User: The target is a STAS/SEC14 domain-containing protein from Aeromonas.

Target sequence: MKLQPHGHFEMQRRGQVLICRPSGPFNLAGAMAYEAQFSQQIASLRDAPWGIVEVATEFEAAGPEVLTRFRRQFGWCASNGCAFLAVVLAGSFKQYLADQVFSGLPFQGVRYFEQTDEALQWLERQLAGLV

Starting minibinder: NSKERKIVKFTIEAGGLKGTAEFEVYKPGDEALIEVFKRFIEFLEEFTKAAEEKGIEVTDEDVDEALQDLNQAIRDLN

Co-folded model of the target and the binder:
Amino acid sequence: MKLQPHGHFEMQRRGQVLICRPSGPFNLAGAMAYEAQFSQQIASLRDAPWGIVEVATEFEAAGPEVLTRFRRQFGWCASNGCAFLAVVLAGSFKQYLADQVFSGLPFQGVRYFEQTDEALQWLERQLAGLV
Amino acid sequence: NSKERKIVKFTIEAGGLKGTAEFEVYKPGDEALIEVFKRFIEFLEEFTKAAEEKGIEVTDEDVDEALQDLNQAIRDLN
């Protein structure tokens, strides 16, 4: 019997921006649930350049196989029209985890913030500048 | 007095093989959390190699069960 999903998340679209809010620790089943919802949310965004705000302030942890799975997902995004990524977090531990997922992925720009509204403003400005 | 330490312990079991690791972390904080995470990765890699040498498969479920120790250590050190 598979373990129950651990990890909660909310996803919200604002124009060409997907806002994702993971919370708690994630296991593999939780990561699969996150991916399924993520895929549904982005299906219509791919008609134009789009961006992600990853609000990781309540994200706690995940094992290395889960981080690898998230890295694969975000790597696909960077190669499939997701131009900019804004990550909201604080502290060097969460930064270290975020680097395991995002470092070296081919986004046009990646930037870290401590506040969600600043991340949204930056990302919307970046997308507007692509025209 | 000026010396604070916490003990972190990891346990994993697969196919009857059991592995443990235990170490001290002197100061809570983000640097300690990064060290604990790196040691968890090393612990899993060493256990997986030992299990493979014995013909034992370490499944994702085995690793996810061991993740509870990492999550507890992160919560204890915050």

All structures and binding effects here are computed predictions, with no experimental measurements behind them.

What is the net effect on binding of the binder mutations Leu33Tyr/Asp64Asn/Arg75Lys?

Reply: A large predicted loss. In the parent, Leu33 rests against target Phe93, Asp64 hydrogen-bonds to the backbone of target Leu28, and Arg75 forms a salt bridge with target Glu60. The mutant cannot be placed reliably on the target, and no single mutation can be blamed.

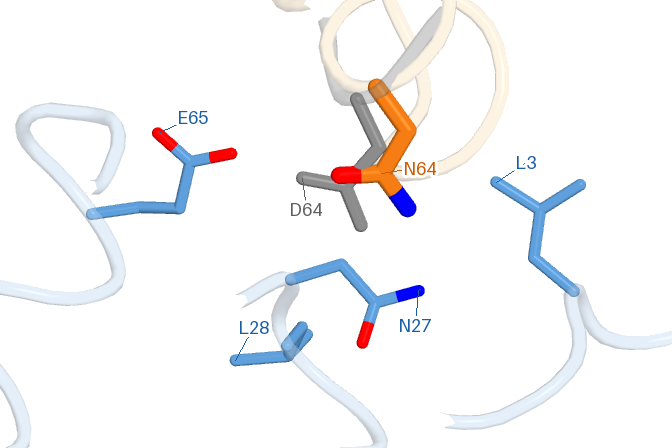
Asp64Asn overlaid on the parent's pose near target Leu3, Asn27, Leu28 and Glu65, with the old side chain gray, the new one orange and target residues blue. Each close-up shows one of several predicted models, with close polar atoms joined by dashes; some don't hold up in repeat predictions, and the text doesn't count them.

User: Does Leu33Lys make the binder stickier?

Reply: Yes, it is predicted to be far stickier, and this mutant becomes the parent. Lysine, in the binder's first helix, lies against target Phe93 as leucine does, while binder Asp30 loses a hydrogen bond to target Ser92. A positive charge can suit an aromatic ring, but the contacts do not clearly explain the gain.

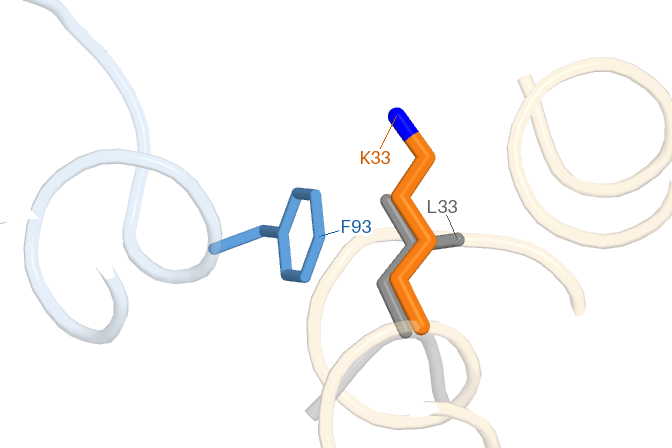
Leu33Lys beside target Phe93.

User: Is Asp30Glu neutral as far as binding goes?

Reply: Yes, about neutral in the prediction, so the parent stays. Glutamate keeps the hydrogen bonds to the backbone of target Ser92 and Phe93, though it no longer packs against them, and binder Phe40 leaves target Pro64. Retaining a carboxylate may be what matters.

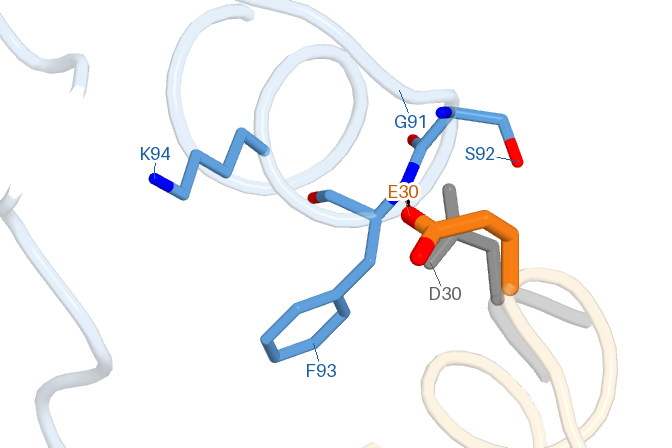
Asp30Glu with target Gly91, Ser92, Phe93 and Lys94.

User: Is binding lost with Asp64Asn/Leu67Ile/Leu70Met?

Reply: Yes, predicted binding declines. All three sit in the binder's second helix. Asn64 removes a negative charge near target Glu65 but gives up aspartate's hydrogen bond to target Asn27. Ile67 meets that glutamate more fully than leucine, and Met70 remains a glancing contact. The missing bond may contribute, although the effects cannot be separated.

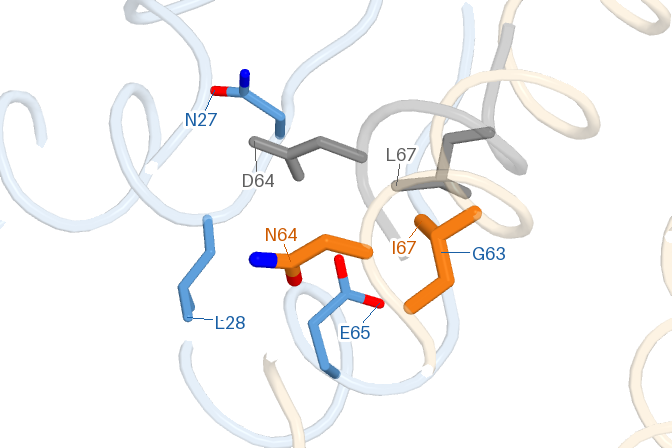
Asp64Asn and Leu67Ile near target Asn27, Leu28, Gly63 and Glu65.

User: What is the net effect of Asp30Leu?

Reply: A large loss in computed binding, with no dependable bound arrangement. Leucine is close to aspartate in size, but its side chain cannot accept hydrogen bonds from the backbone of target Ser92 and Phe93, which probably removes an anchor.

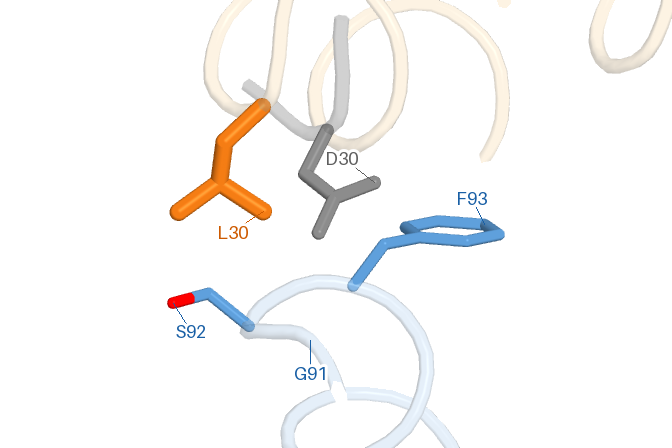
Asp30Leu with target Gly91, Ser92 and Phe93.

User: Does Asp30Tyr make the binder stickier?

Reply: No, it is expected to be far less sticky, and again no convincing complex emerges. Tyrosine puts a bulky ring where the carboxylate meets the target backbone. Taken with the glutamate and leucine mutants, this suggests the site needs an acidic group.

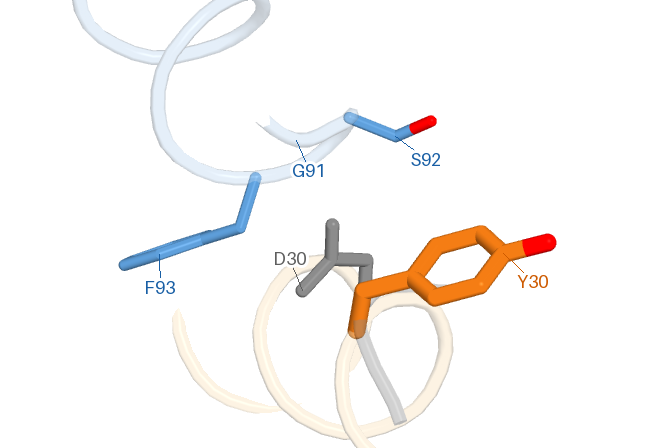
Asp30Tyr with target Gly91, Ser92 and Phe93.

User: Is Val63Leu a neutral change?

Reply: Yes, predicted binding is about the same, and valine stays. The longer leucine turns a faint contact with target Glu65 into real packing. Binder Arg75 also reaches target Pro25, and binder Asp64 is no longer close to that glutamate, yet these shifts bring no clear benefit.

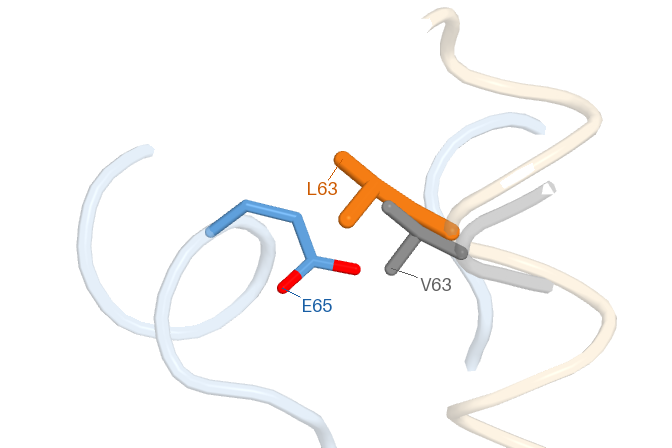
Val63Leu beside target Glu65.

User: Is binding lost with Ile74Val?

Reply: No, it is predicted to be preserved, though the mutation is not carried forward. Both branched, hydrophobic side chains rest on target Phe93, so isoleucine's extra carbon seems dispensable.

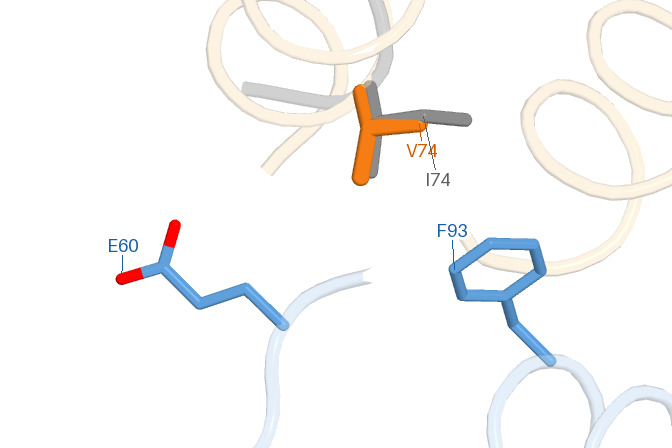
Ile74Val near target Glu60 and Phe93.

User: What does Ile34Phe do to binding overall?

Reply: It causes a large predicted loss. Isoleucine fits against target Ser92, Phe93 and Tyr96, whereas phenylalanine keeps only Tyr96. Binder Lys38 also loses target Tyr96, and binder Leu44 loses target Pro64. Despite new contacts from binder Asp30 and Phe37, the ring appears too bulky to sit here without disturbing the first helix's fit.

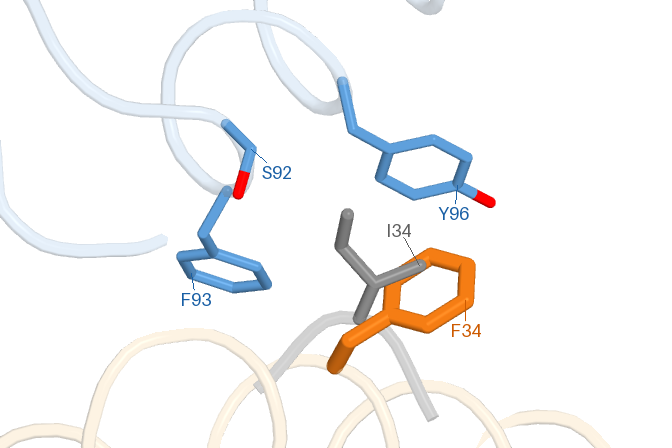
Ile34Phe with target Ser92, Phe93 and Tyr96.

User: Is the binder stickier with Asn71Lys?

Reply: No, it is modelled as much less sticky. Both residues touch target Pro25, and binder Glu61 even gains a contact with target Met1, so the contacts leave the drop unexplained. A long, charged side chain may fit this spot less well than a compact amide.

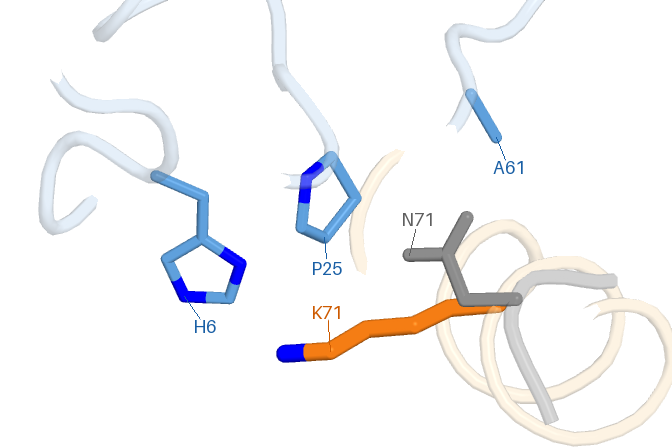
Asn71Lys near target His6, Pro25 and Ala61.

User: Is Phe40Ser/Leu44Pro/Leu67Lys neutral?

Reply: No, it is predicted to be highly detrimental, leaving the binder's placement uncertain. The parent's Phe40 and Leu44 cover target Pro64, while its Leu67 grazes target Gly63 and Glu65. Serine removes hydrophobic surface and proline tends to break helices, but each mutation's share is unknown.

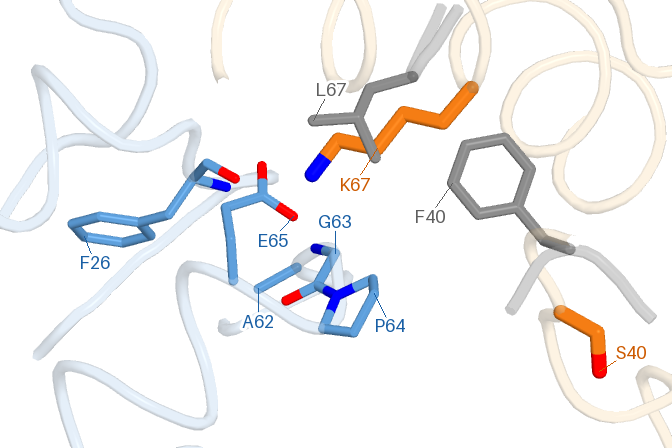
Phe40Ser and Leu67Lys overlaid on the parent's pose near target Phe26, Ala62, Gly63, Pro64 and Glu65.

User: Is binding lost with Leu67Tyr?

Reply: Yes, computed binding declines. Tyrosine makes more contact than leucine, hydrogen-bonding to the backbone of target Ala61 and lying against Ala62 and Gly63. However, binder Leu44 leaves target Pro64, and binder Asp64 trades target Asn27 for the Leu28 backbone. Accommodating the ring may cost more than its contacts return.

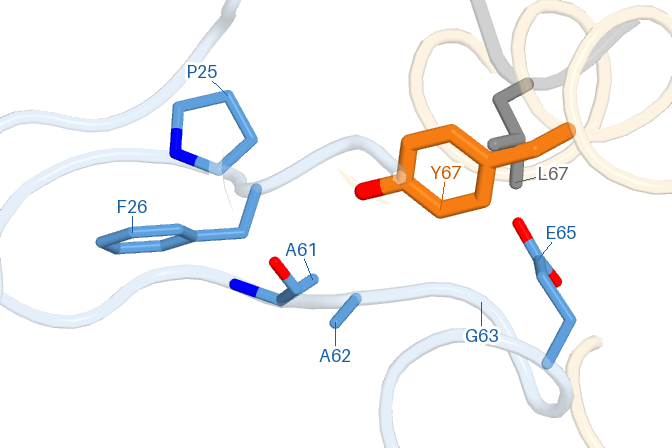
Leu67Tyr among target Pro25, Phe26, Ala61, Ala62, Gly63 and Glu65.

User: What is the net effect of Lys38Arg?

Reply: A net loss in predicted binding. Arginine keeps both the positive charge and the contact with target Tyr96, so there is no obvious structural cause.

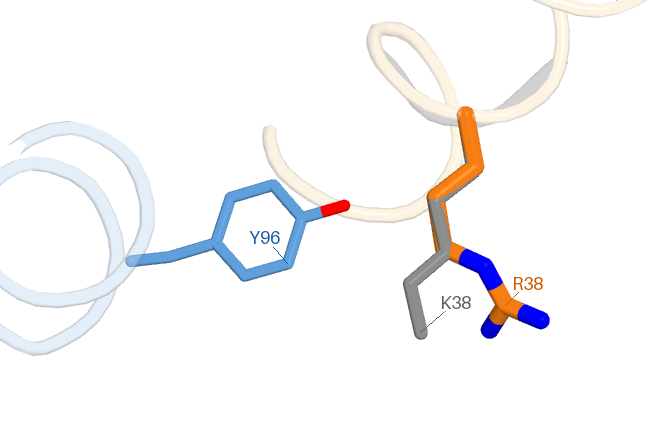
Lys38Arg beside target Tyr96.

User: Does Leu70Tyr make the binder stickier?

Reply: Yes, it is predicted to be stickier, and it becomes the parent, with Lys33 retained. Leucine only brushes target Ala62, but tyrosine hydrogen-bonds to that residue's backbone and settles against it and Gly63. Binder Phe37 gains target Gly63 and Pro64, although binder Leu44 loses Pro64. Reaching this target loop with a ring and a polar tip plausibly explains the gain.

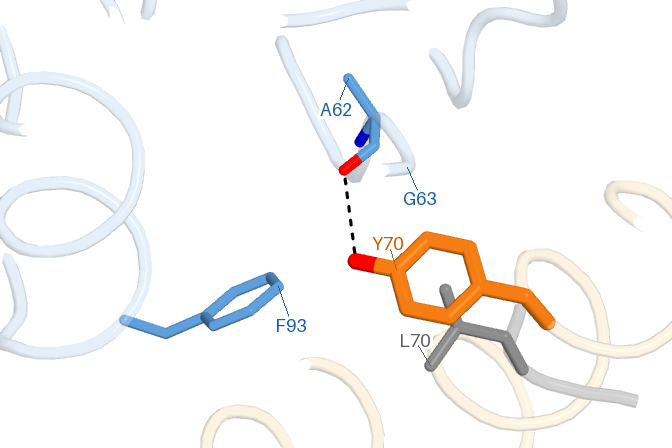
Leu70Tyr with target Ala62, Gly63 and Phe93.

User: Is Asp30Trp/Lys33Trp/Val63Tyr neutral for binding?

Reply: No, it is strongly detrimental in the prediction, and no trustworthy complex results. Large aromatics replace Asp30 at the target's Ser92 and Phe93 backbone, Lys33 on target Phe93, and Val63 against target Leu28 and Glu65. Losing the carboxylate could suffice, judging by the single mutants, but the other mutations may contribute.

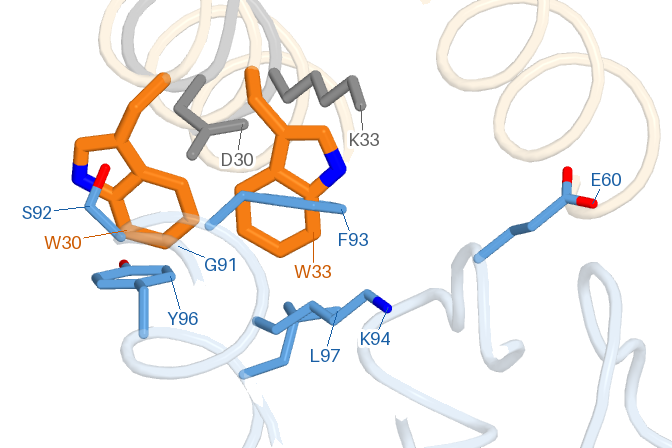
Asp30Trp and Lys33Trp overlaid on the parent's pose near target residues including Gly91, Ser92, Phe93 and Tyr96.

User: Is binding lost with Glu61Met/Glu65Val/Ile74Met?

Reply: Yes, predicted binding falls sharply. Met61 keeps the contact with target Leu3, Val65 newly reaches it, and Met74 stays on target Ala61 and Phe93. Elsewhere, binder Val63 loses target Leu28 and binder Asp64 loses a hydrogen bond to the backbone of target Ala29. The second helix may sit less well, though the responsible mutation is unclear.

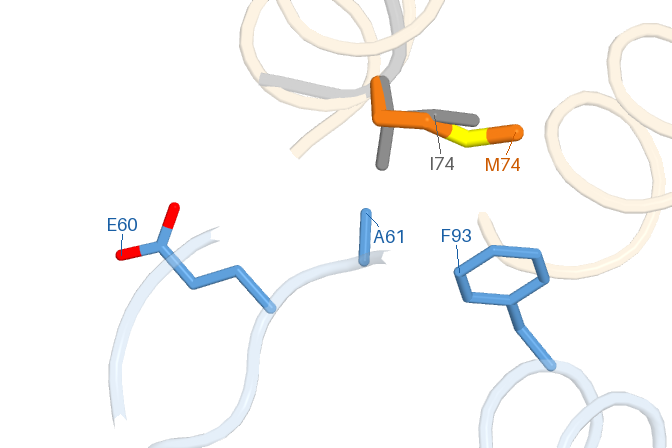
Ile74Met near target Glu60, Ala61 and Phe93.

User: What is the net effect of Glu65Leu/Leu67Ser/Tyr70Leu?

Reply: A predicted gain, making this mutant the parent. Binder Glu65 has no lasting target contact, whereas Leu65 meets the hydrophobic target Leu3. Ser67 exchanges packing against target Leu28 and Gly63 for a hydrogen bond to the target's Glu65. Restoring Leu70 sacrifices tyrosine's bond to target Ala62, while binder Leu44 regains target Pro64. The new pairings seem chemically well matched, but the credit belongs to the combination.

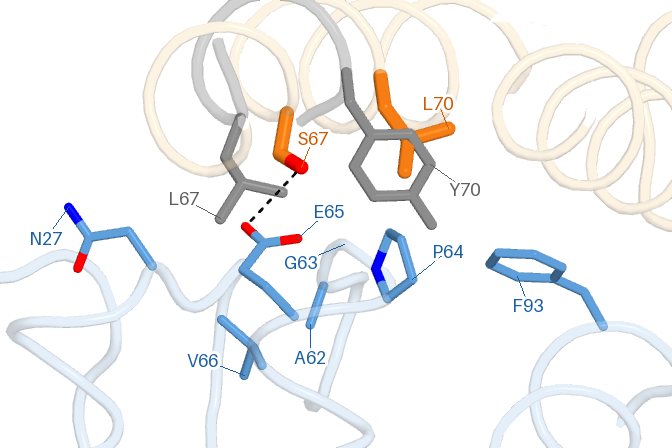
Leu67Ser and Tyr70Leu near target residues including Ala62, Gly63, Pro64 and Glu65.

User: Does Asp64Arg make the binder stickier?

Reply: No, it is computed to be far less sticky. Arginine removes the like-charge pairing with target Glu65 and touches target Leu3 and Leu28, but forfeits aspartate's hydrogen bond to the Leu28 backbone. Binder Leu44, Leu65 and Asn71 also lose contacts. A short hydrogen-bond acceptor apparently matters more here than relieving repulsion.

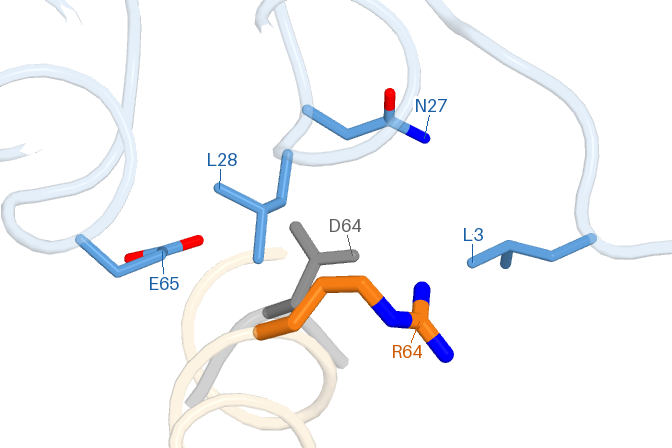
Asp64Arg with target Leu3, Asn27, Leu28 and Glu65.

User: Is Gln68Phe a neutral change?

Reply: Yes, predicted binding is about level, so the parent stays. Glutamine touches target Leu3 and phenylalanine touches target His6 instead, seemingly an even trade.

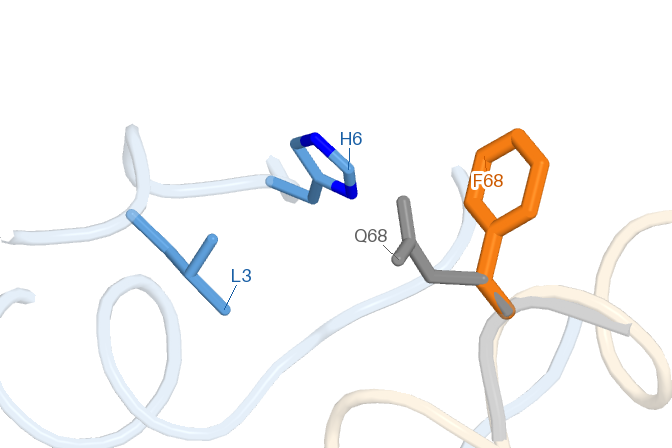
Gln68Phe near target Leu3 and His6.

User: Which design comes out best, and what does this target want from a binder?

Reply: The best of the series carries Leu33Lys/Glu65Leu/Leu67Ser and is predicted to bind far better than the starting design.

Its sequence: NSKERKIVKFTIEAGGLKGTAEFEVYKPGDEAKIEVFKRFIEFLEEFTKAAEEKGIEVTDEDVDLASQDLNQAIRDLN

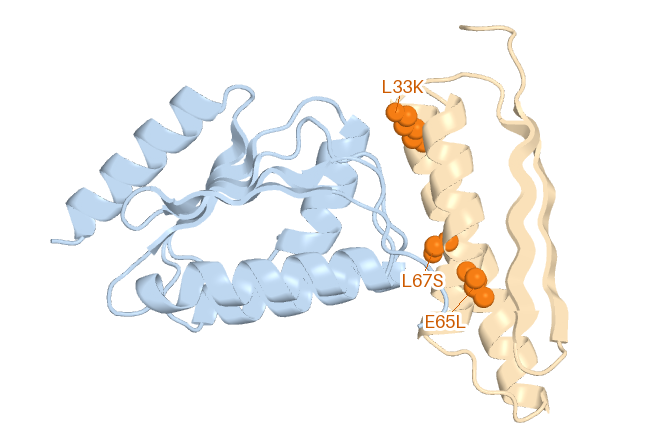
The whole final complex, with the target pale blue, the binder pale orange and the Leu33Lys/Glu65Leu/Leu67Ser side chains as orange spheres.

The predictions favor two helices that combine hydrophobic packing with hydrogen bonds to the target's backbone. On the first, position 30 needs an acidic side chain, aspartate or glutamate, for the backbone of target Ser92 and Phe93. Binder Lys33, Ile34 and Lys38 cover target Phe93 and Tyr96, with lysine preferred over leucine at 33 and over arginine at 38. Binder Phe37 lies against target Leu67, Tyr96 and Leu97, while binder Phe40, Ile41 and Leu44 gather around target Pro64.

On the second helix, the predictions favor short polar residues: Asp64 for the backbone of target Leu28, and Asn71 for that of target Phe26 and Ala62. Binder Leu65 on target Leu3 and binder Ser67 on target Glu65 are supported as a set with Leu70, whereas tyrosine at 70 helps in the earlier parent with Leu67. Position 74 accepts isoleucine or valine against target Phe93. Binder Arg75 pairs with target Glu60, though no mutant tests it alone.

They disfavor losing the acid at binder position 30, aromatic bulk at 34 or 67, and long positive side chains at 64 or 71. Extra contact at one position is no assurance of better predicted binding, especially when it comes with lost contacts elsewhere.